# Nanobody substitutions against a Bacteroidota STAS domain-containing protein

The target is a STAS domain-containing protein from Bacteroidota.

Target sequence: MKIKNENILLVPSKIKGEKKINITLRNELTIYSIESVKDKIFDAVKDYEQIIFDIKDVKNMDLSFVQLLYSVKITADTLNKKISFNVNLSDDIKTLFTNSDLSKVLI

Starting nanobody sequence: QVQLQESGGGLVQPGGSLRLSCAASGTDNTILMMGWYRQAPGKERELVASITLGGSTNYAESVEGRFTISRDNVKNTLYLQMNSLKPEDTAMYYCRDIFTDSWGQGTQVTVSS

Computed backbone of the complex, before any changes:
Amino acid sequence: MKIKNENILLVPSKIKGEKKINITLRNELTIYSIESVKDKIFDAVKDYEQIIFDIKDVKNMDLSFVQLLYSVKITADTLNKKISFNVNLSDDIKTLFTNSDLSKVLI
Amino acid sequence: QVQLQESGGGLVQPGGSLRLSCAASGTDNTILMMGWYRQAPGKERELVASITLGGSTNYAESVEGRFTISRDNVKNTLYLQMNSLKPEDTAMYYCRDIFTDSWGQGTQVTVSS
Repeated sequence: MKIKNENILLVPSKIKGEKKINITLRNELTIYSIESVKDKIFDAVKDYEQIIFDIKDVKNMDLSFVQLLYSVKITADTLNKKISFNVNLSDDIKTLFTNSDLSKVLI
Repeated sequence: QVQLQESGGGLVQPGGSLRLSCAASGTDNTILMMGWYRQAPGKERELVASITLGGSTNYAESVEGRFTISRDNVKNTLYLQMNSLKPEDTAMYYCRDIFTDSWGQGTQVTVSS
């Protein structure tokens, strides 16, 4: 048995000649949980012409993950690749990020 | 497709303050990162400040200490508090959803005596 934590799924298009990949990110999106797969993400940006991120069913996310996605976007833009992000976070996850915002403490 | 609408620009004297707002609508996507950009006549558009969903900020060196970016994740609204304004801050200010490359139409800020 080798199926374990399913934080990332990379699915290339099966259509011949289409250089497109769908990358699903879910569950634990933190520096520790996706460090081992970040090279695969950057390889996908290099190897494909269109990269589609689906970010859903997230249980935890940190700043390092958002910074990784920003680096991926900048890399894709520099390489003139098509990149898109479909992001659906629950209200609980959005609230978690809002509570860490120090600018809301004023007055 | 996200719709971005800036407001709060205007004419202000040097040393004055303005607060810009950007309302985001028309999307089910979570907006992971937003920014304020500005473009003075004859110059390229430049980043002024950016903020992540989690509240981490980045500022252009020319505005650090004077401007404060913030966001309300419930209302999908981005803000820029602009203090100690200088004539060189005169520009059209744009809101951006960074990951989708979506831009607002802009709001003019003019700092002049």

All structures here are computer models, and the effects on binding are predicted from their interfaces rather than measured.

## Variant 1: p.Leu32Phe

The CDR1 substitution p.Leu32Phe is computed to be strongly unfavorable relative to the starting design. Binder Leu32 rests against target Val87, whereas the phenylalanine variant cannot be placed reliably on the target. A rigid aromatic ring may need more room than this hydrophobic site offers. The starting design remains the running best.

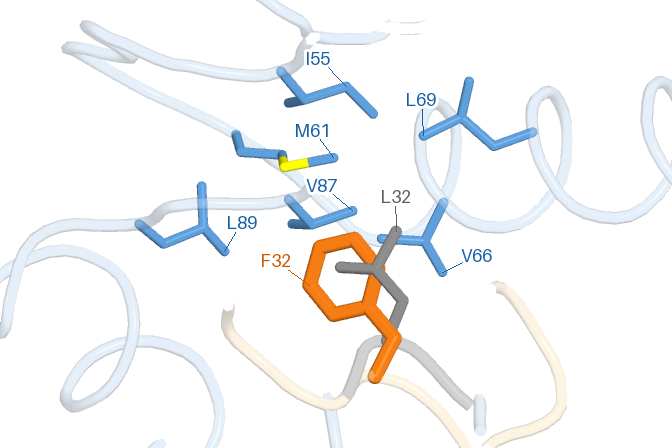
Binder p.Leu32Phe, with the old side chain in gray, the new one in orange and target residues, including Met61, Val87 and Leu89, in blue. Throughout, dashed lines are the polar contacts of just the one model drawn; the discussion ignores those that don't recur across predictions.

## Variant 2: p.Asp101Ala

With p.Asp101Ala in CDR3, predicted binding is reduced. Binder Asp101 forms a salt bridge with target Lys73 while lying near the similarly charged target Asp77. Alanine makes no lasting contact, although binder Leu32 picks up packing against target Met61. The salt bridge appears to be worth more than that gain and any relief of charge repulsion, so aspartate stays.

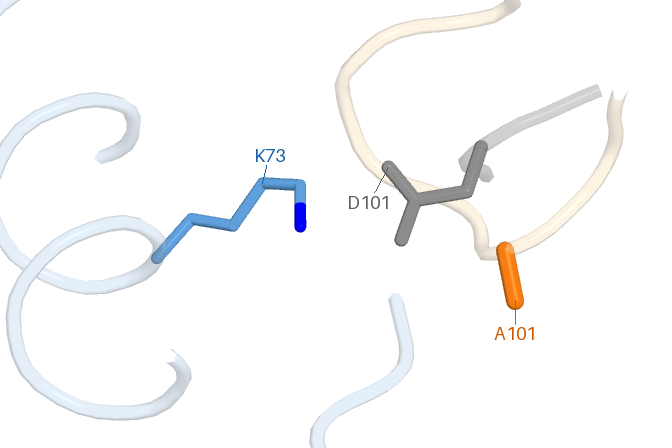
Binder p.Asp101Ala beside target Lys73.

## Variant 3: p.Ile98Thr

The CDR3 variant p.Ile98Thr is predicted to bind more weakly than the running best. Both isoleucine and threonine lie against target Tyr70, so the contact survives while its chemistry changes. The smaller, more polar threonine is probably a poorer partner for the aromatic ring, and the substitution is dropped.

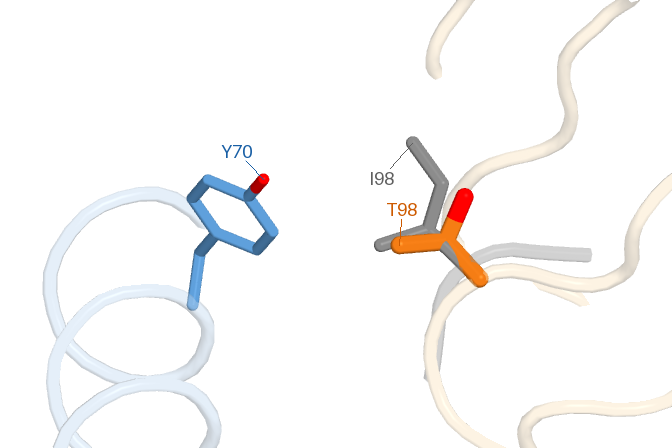
Binder p.Ile98Thr with target Tyr70.

## Variant 4: p.Thr30Ser

Predicted binding is greatly reduced by p.Thr30Ser in CDR1. Binder Thr30 pairs its backbone with that of target Val87, hydrogen bonds to the backbone of target Leu89, and nestles against target Val87, Leu89 and Lys94. With serine, no dependable bound arrangement emerges. Serine keeps the hydroxyl but lacks the methyl group, which may supply packing and help orient the hydrogen bonds. Threonine is retained.

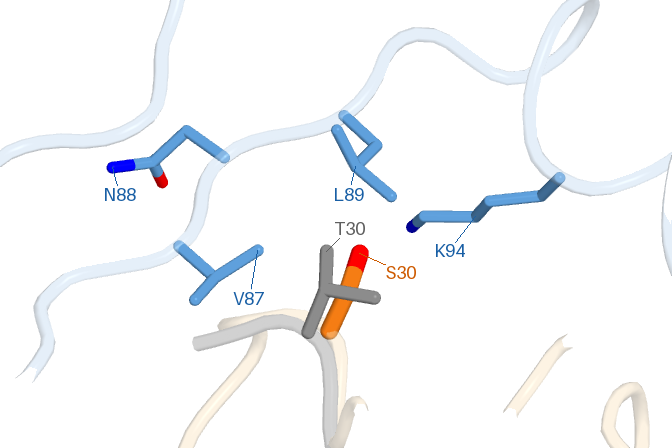
Binder p.Thr30Ser among target Val87, Asn88, Leu89 and Lys94.

## Variant 5: p.Leu32Tyr

A nanobody carrying p.Leu32Tyr in CDR1 is predicted to bind much worse. Leucine contacts target Val87, but the tyrosine model is too uncertain to assign contacts. As with phenylalanine, an aromatic ring seems a poor match, and the added hydroxyl offers no rescue. The running best keeps leucine.

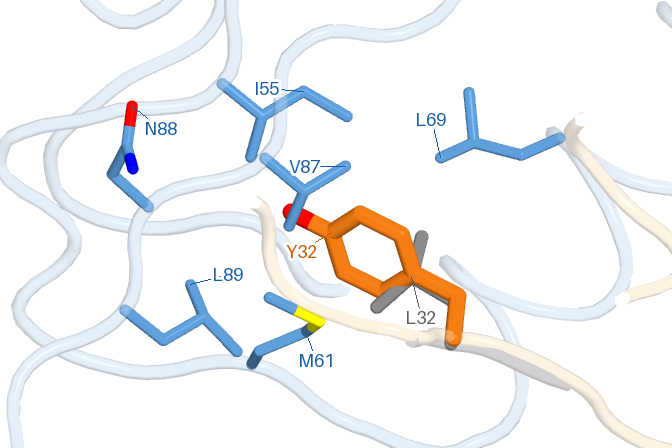
Binder p.Leu32Tyr laid onto the earlier design's pose, with target Met61, Val87 and Leu89.

## Variant 6: p.Leu32Pro

At the same CDR1 position, p.Leu32Pro is computed to be highly unfavorable and is discarded. The complex in which leucine meets target Val87 gives way to one with no well-defined placement. Proline is shorter, restricts the backbone and lacks an amide hydrogen. Together with the aromatic variants, this suggests that the site depends on leucine's shape as well as its hydrophobicity.

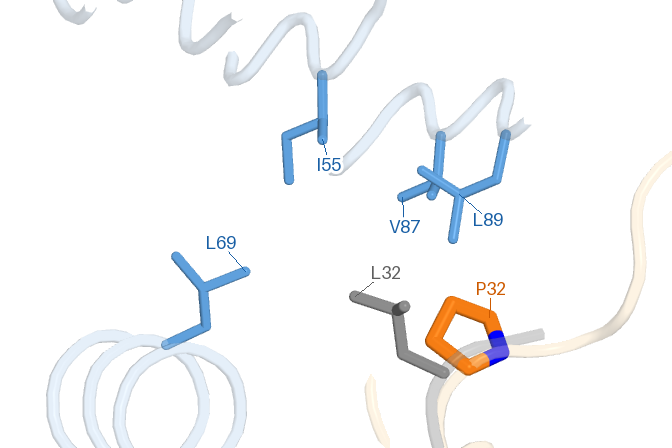
Binder p.Leu32Pro superimposed on the earlier design's pose, with target Ile55, Leu69, Val87 and Leu89.

## Variant 7: p.Ser56Ala

With p.Ser56Ala in CDR2, predicted binding is improved. Alanine preserves serine's contact with target Leu63, and binder Leu32 now also reaches target Met61. A methyl group plausibly suits the nonpolar Leu63 better than a hydroxyl, which is costly to remove from water. The Met61 contact also appears with p.Asp101Ala, so it does not by itself ensure a gain. This variant becomes the running best.

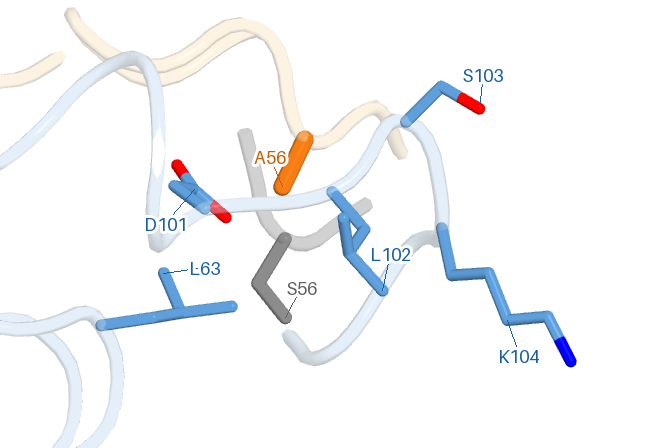
Binder p.Ser56Ala near target Leu63 and the target segment from Asp101 to Lys104.

## Variant 8: p.Asn29Ser

Adding p.Asn29Ser in CDR1 is computed to be unfavorable. In the running best, binder Asn29 only grazes target Phe85, Asn86 and Val87, while serine makes a hydrogen bond to the Val87 backbone. That apparent gain leaves the outcome unexplained, and asparagine is kept.

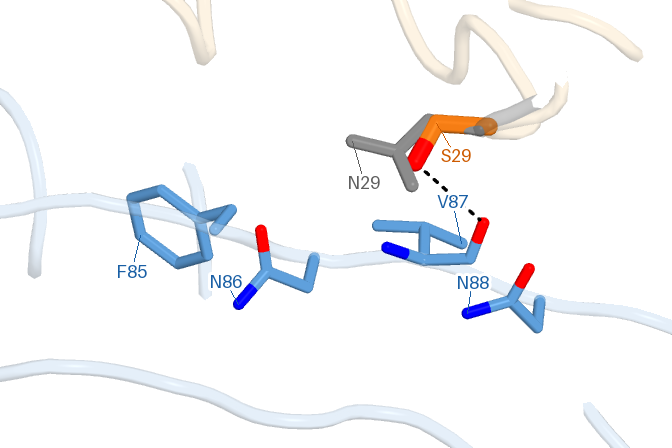
Binder p.Asn29Ser alongside target Phe85, Asn86, Val87 and Asn88.

## Variant 9: p.Thr57Ile

The CDR2 variant p.Thr57Ile is predicted to bind far more weakly and is set aside. Threonine brushes target Lys104, whereas isoleucine has no consistent partner, and binder Leu32 loses its contact with target Met61. These modest changes do not account well for so large an effect, though an altered loop conformation is possible.

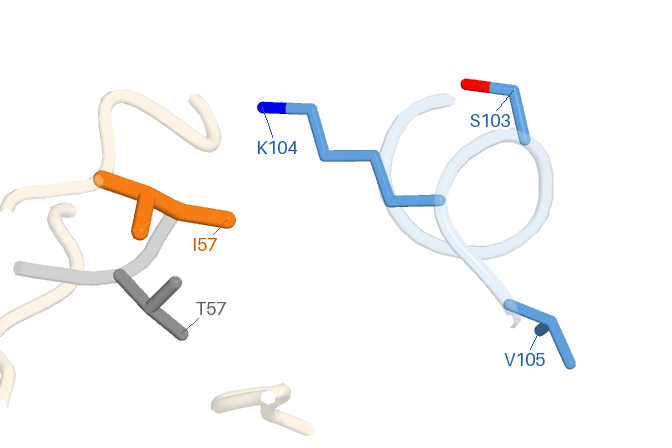
Binder p.Thr57Ile with target Ser103, Lys104 and Val105.

## Variant 10: p.Thr30Gln

In CDR1, p.Thr30Gln sharply reduces predicted binding. Threonine's hydrogen bonds to target Val87 and Leu89 belong to a well-defined complex, which the glutamine variant does not reproduce. Glutamine can form hydrogen bonds too, but its longer, flexible side chain probably cannot match threonine's compact geometry. Binder Thr30 stays.

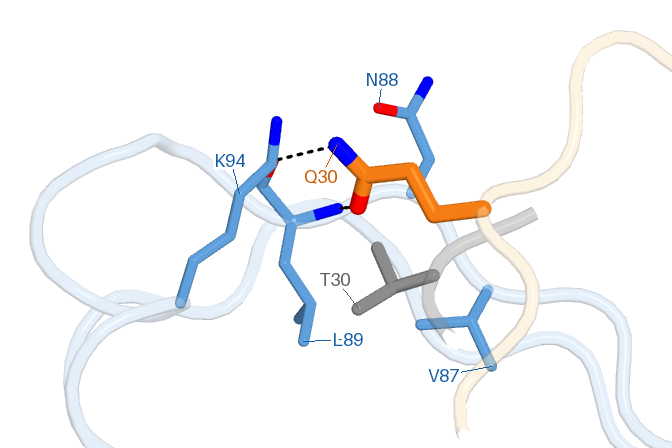
Binder p.Thr30Gln beside target Val87, Asn88, Leu89 and Lys94.

## Variant 11: p.Ala56Arg

The substitution p.Ala56Arg in CDR2 is computed to be strongly unfavorable. Alanine sits against target Leu63, while arginine leaves the nanobody without a credible position on the target. Serine, alanine and arginine together suggest a preference for a small nonpolar group here. Alanine is carried forward.

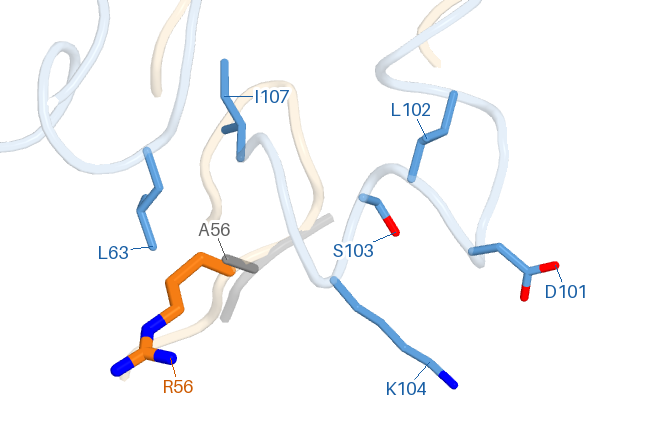
Binder p.Ala56Arg with target residues including Leu63, Asp101, Lys104 and Ile107.

## Variant 12: p.Gly55His

Predicted binding is essentially unchanged by p.Gly55His in CDR2. Glycine makes glancing contact with target Asp101, and histidine makes similarly marginal contact with target Thr98. The position seems to lie at the rim of the interface, where a larger side chain fits but adds little. The running best retains glycine.

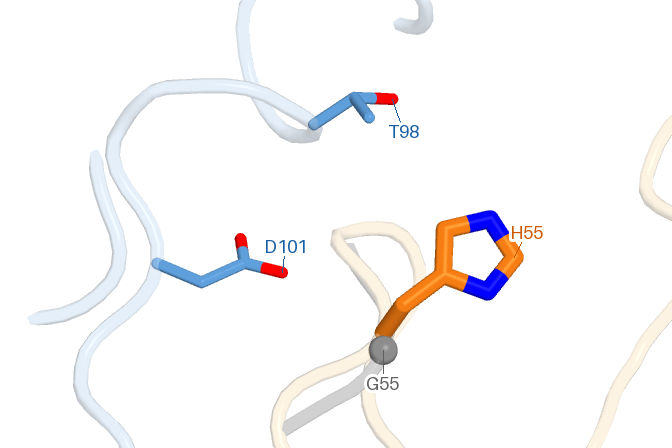
Binder p.Gly55His near target Thr98 and Asp101.

## Variant 13: p.Thr30Leu

With p.Thr30Leu in CDR1, the nanobody is predicted to bind much worse. Threonine engages target Val87, Leu89 and Lys94, but the leucine variant yields no trustworthy complex. Leucine is larger and has no hydroxyl for the Leu89 backbone, and extra hydrophobic surface apparently cannot compensate. The substitution is not adopted.

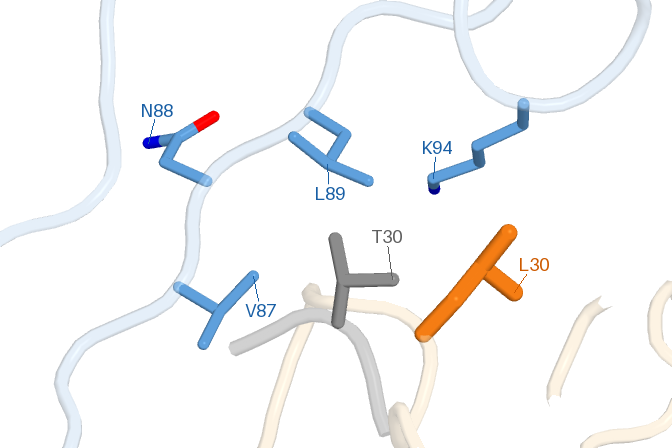
Binder p.Thr30Leu laid onto the earlier design's pose, with target Val87, Asn88, Leu89 and Lys94.

## Variant 14: p.Phe99Tyr

Predicted binding falls steeply with p.Phe99Tyr in CDR3. In the running best, binder Phe99 is lodged among target Val66, Leu69, Tyr70 and Phe85, whereas the tyrosine variant has no reliable binding mode. The only addition is a hydroxyl, which may crowd this largely nonpolar patch or be buried without a hydrogen-bond partner. Phenylalanine remains.

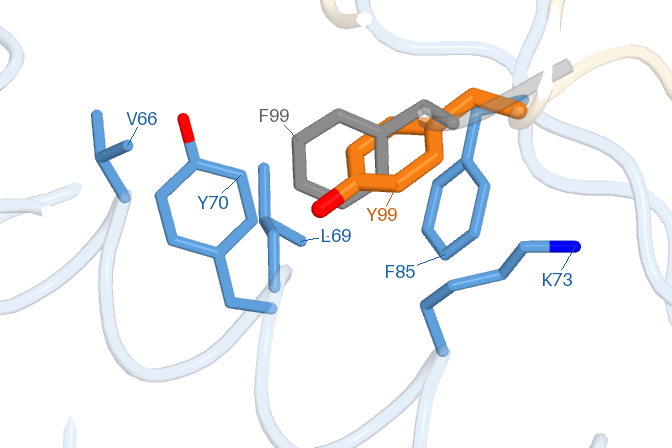
Binder p.Phe99Tyr among target Val66, Leu69, Tyr70, Lys73 and Phe85.

## Variant 15: p.Thr52Ser

The CDR2 substitution p.Thr52Ser is computed to be unfavorable and is left out. Threonine packs against target Leu63, while serine merely skims target Leu63 and Val66. The contact between binder Leu32 and target Met61 also disappears. Threonine's methyl group likely fills space beside Leu63 that serine leaves open.

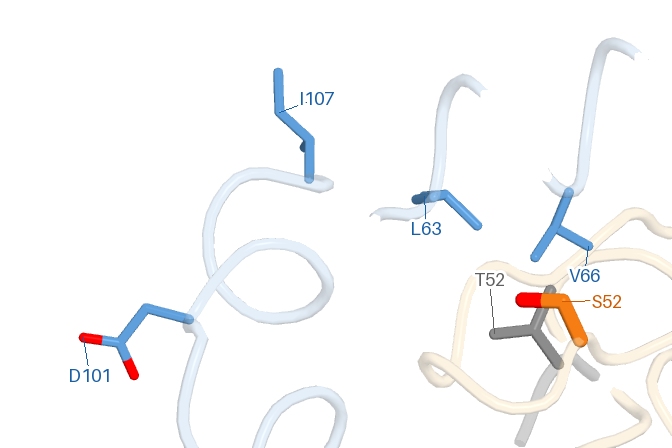
Binder p.Thr52Ser with target Leu63, Val66, Asp101 and Ile107.

## Variant 16: p.Asn58Ala

The CDR2 variant p.Asn58Ala is predicted to bind much more tightly. Asparagine has no persistent target contact, whereas alanine settles against target Val105, and binder framework residue Glu64 gains a salt bridge with target Lys104. The model also contains a backbone hydrogen bond between binder Thr57 and target Val105. Exchanging a polar amide for a small nonpolar side chain may let this stretch of the nanobody lie closer to the target loop. The variant becomes the running best, carrying both p.Ser56Ala and p.Asn58Ala.

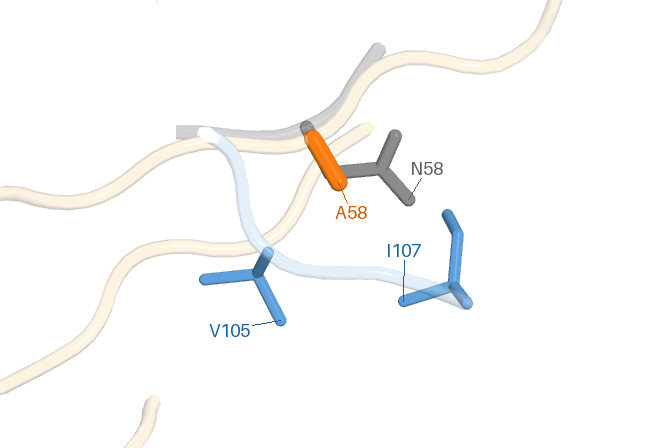
Binder p.Asn58Ala beside target Val105 and Ile107.

## Variant 17: p.Asp101Thr

Against the new running best, p.Asp101Thr in CDR3 greatly reduces predicted binding. The salt bridge to target Lys73 is lost, and threonine finds no stable partner. More distant contacts go as well: binder Ala56 with target Leu63, binder Thr57 with target Val105, and binder Glu64 with target Lys104. Both neutral replacements thus point to a useful role for the negative charge, despite nearby target Asp77. Aspartate is retained.

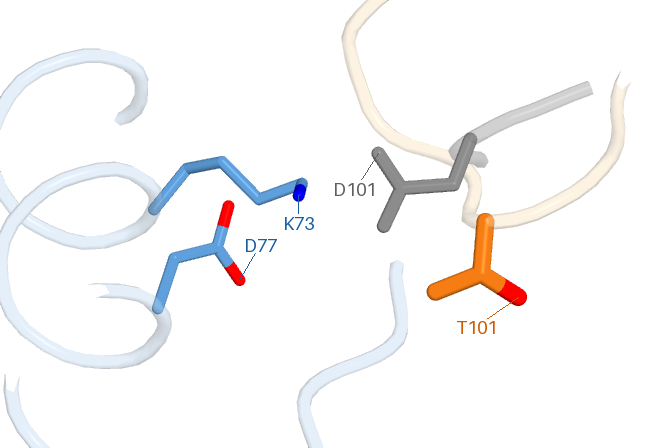
Binder p.Asp101Thr with target Lys73 and Asp77.

## Variant 18: p.Phe99Leu

A nanobody with p.Phe99Leu in CDR3 is predicted to bind worse. Leucine keeps phenylalanine's contacts with target Leu69, Lys73 and Phe85 but loses target Tyr70, while binder Met33 gains packing against target Val66. Leucine seems to supply suitable nonpolar chemistry without the ring's reach, so the running best keeps phenylalanine.

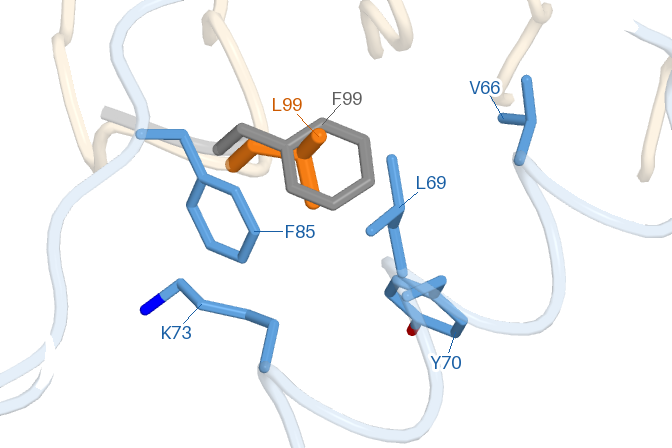
Binder p.Phe99Leu among target Val66, Leu69, Tyr70, Lys73 and Phe85.

## Variant 19: p.Thr30Leu

Repeated in a nanobody that now includes p.Asn58Ala, the CDR1 substitution p.Thr30Leu is again computed to be highly unfavorable. This time the nanobody shifts on the target. Leucine contacts target Lys94, Phe97 and Thr98, giving up threonine's hydrogen bonds to target Val87 and Leu89.

Binder Asn29 gains a hydrogen bond to the target Leu89 backbone and packing against target Lys94, and binder Asn73 bonds to the target Phe97 backbone. However, binder Leu53 loses target Lys94, and binder Thr57 and Ala58 lose target Val105. The new contacts apparently do not repay these losses, and the running best stands.

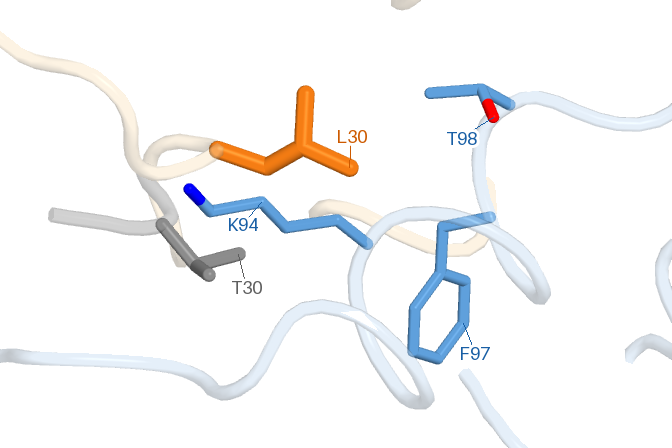
Binder p.Thr30Leu with the old binder laid onto the new pose, beside target Lys94, Phe97 and Thr98.

## Final design: p.Ser56Ala and p.Asn58Ala

The best design overall carries p.Ser56Ala and p.Asn58Ala. It is predicted to bind far better than the starting nanobody, and its interface is modelled with confidence.

Final nanobody sequence: QVQLQESGGGLVQPGGSLRLSCAASGTDNTILMMGWYRQAPGKERELVASITLGGATAYAESVEGRFTISRDNVKNTLYLQMNSLKPEDTAMYYCRDIFTDSWGQGTQVTVSS

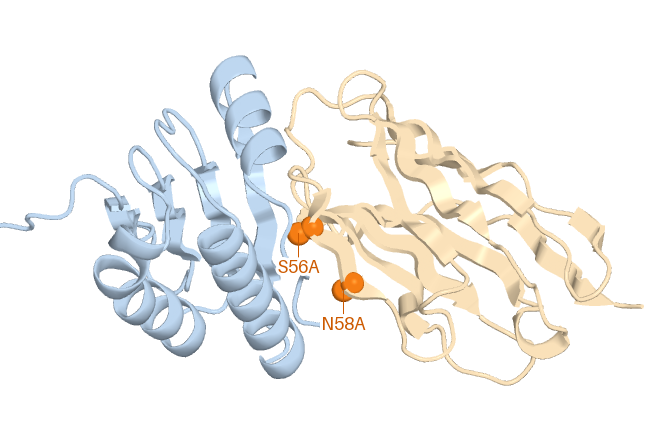
The whole final complex, with the target in pale blue, the binder in pale orange and the side chains from p.Ser56Ala and p.Asn58Ala as orange spheres.

## What the predictions favor

In CDR1, the predictions favor threonine at binder position 30, where a compact side chain with both methyl and hydroxyl groups complements target Val87, Leu89 and Lys94. Binder position 32 prefers leucine against target Met61 and Val87.

In CDR2, they favor small nonpolar residues at positions 56 and 58, facing target Leu63 and Val105, and threonine at 52 and 57. Binder Leu53 adds packing against target Lys94 and Phe97. The modelled interface extends into the framework, where Leu47 meets target Ile107 and Glu64 pairs with target Lys104, though no variant alters Leu47, Leu53 or Glu64.

In CDR3, they favor hydrophobic Ile98 against target Tyr70, the nonpolar ring of Phe99 among target Leu69, Tyr70 and Phe85, and acidic Asp101 opposite target Lys73.

The predictions argue against serine, glutamine or leucine at binder position 30, aromatic residues or proline at 32, serine at 29 or 52, arginine at 56 and isoleucine at 57. They also disfavor a hydroxyl-bearing residue at 98 or 99, loss of the ring at 99 and loss of the charge at 101.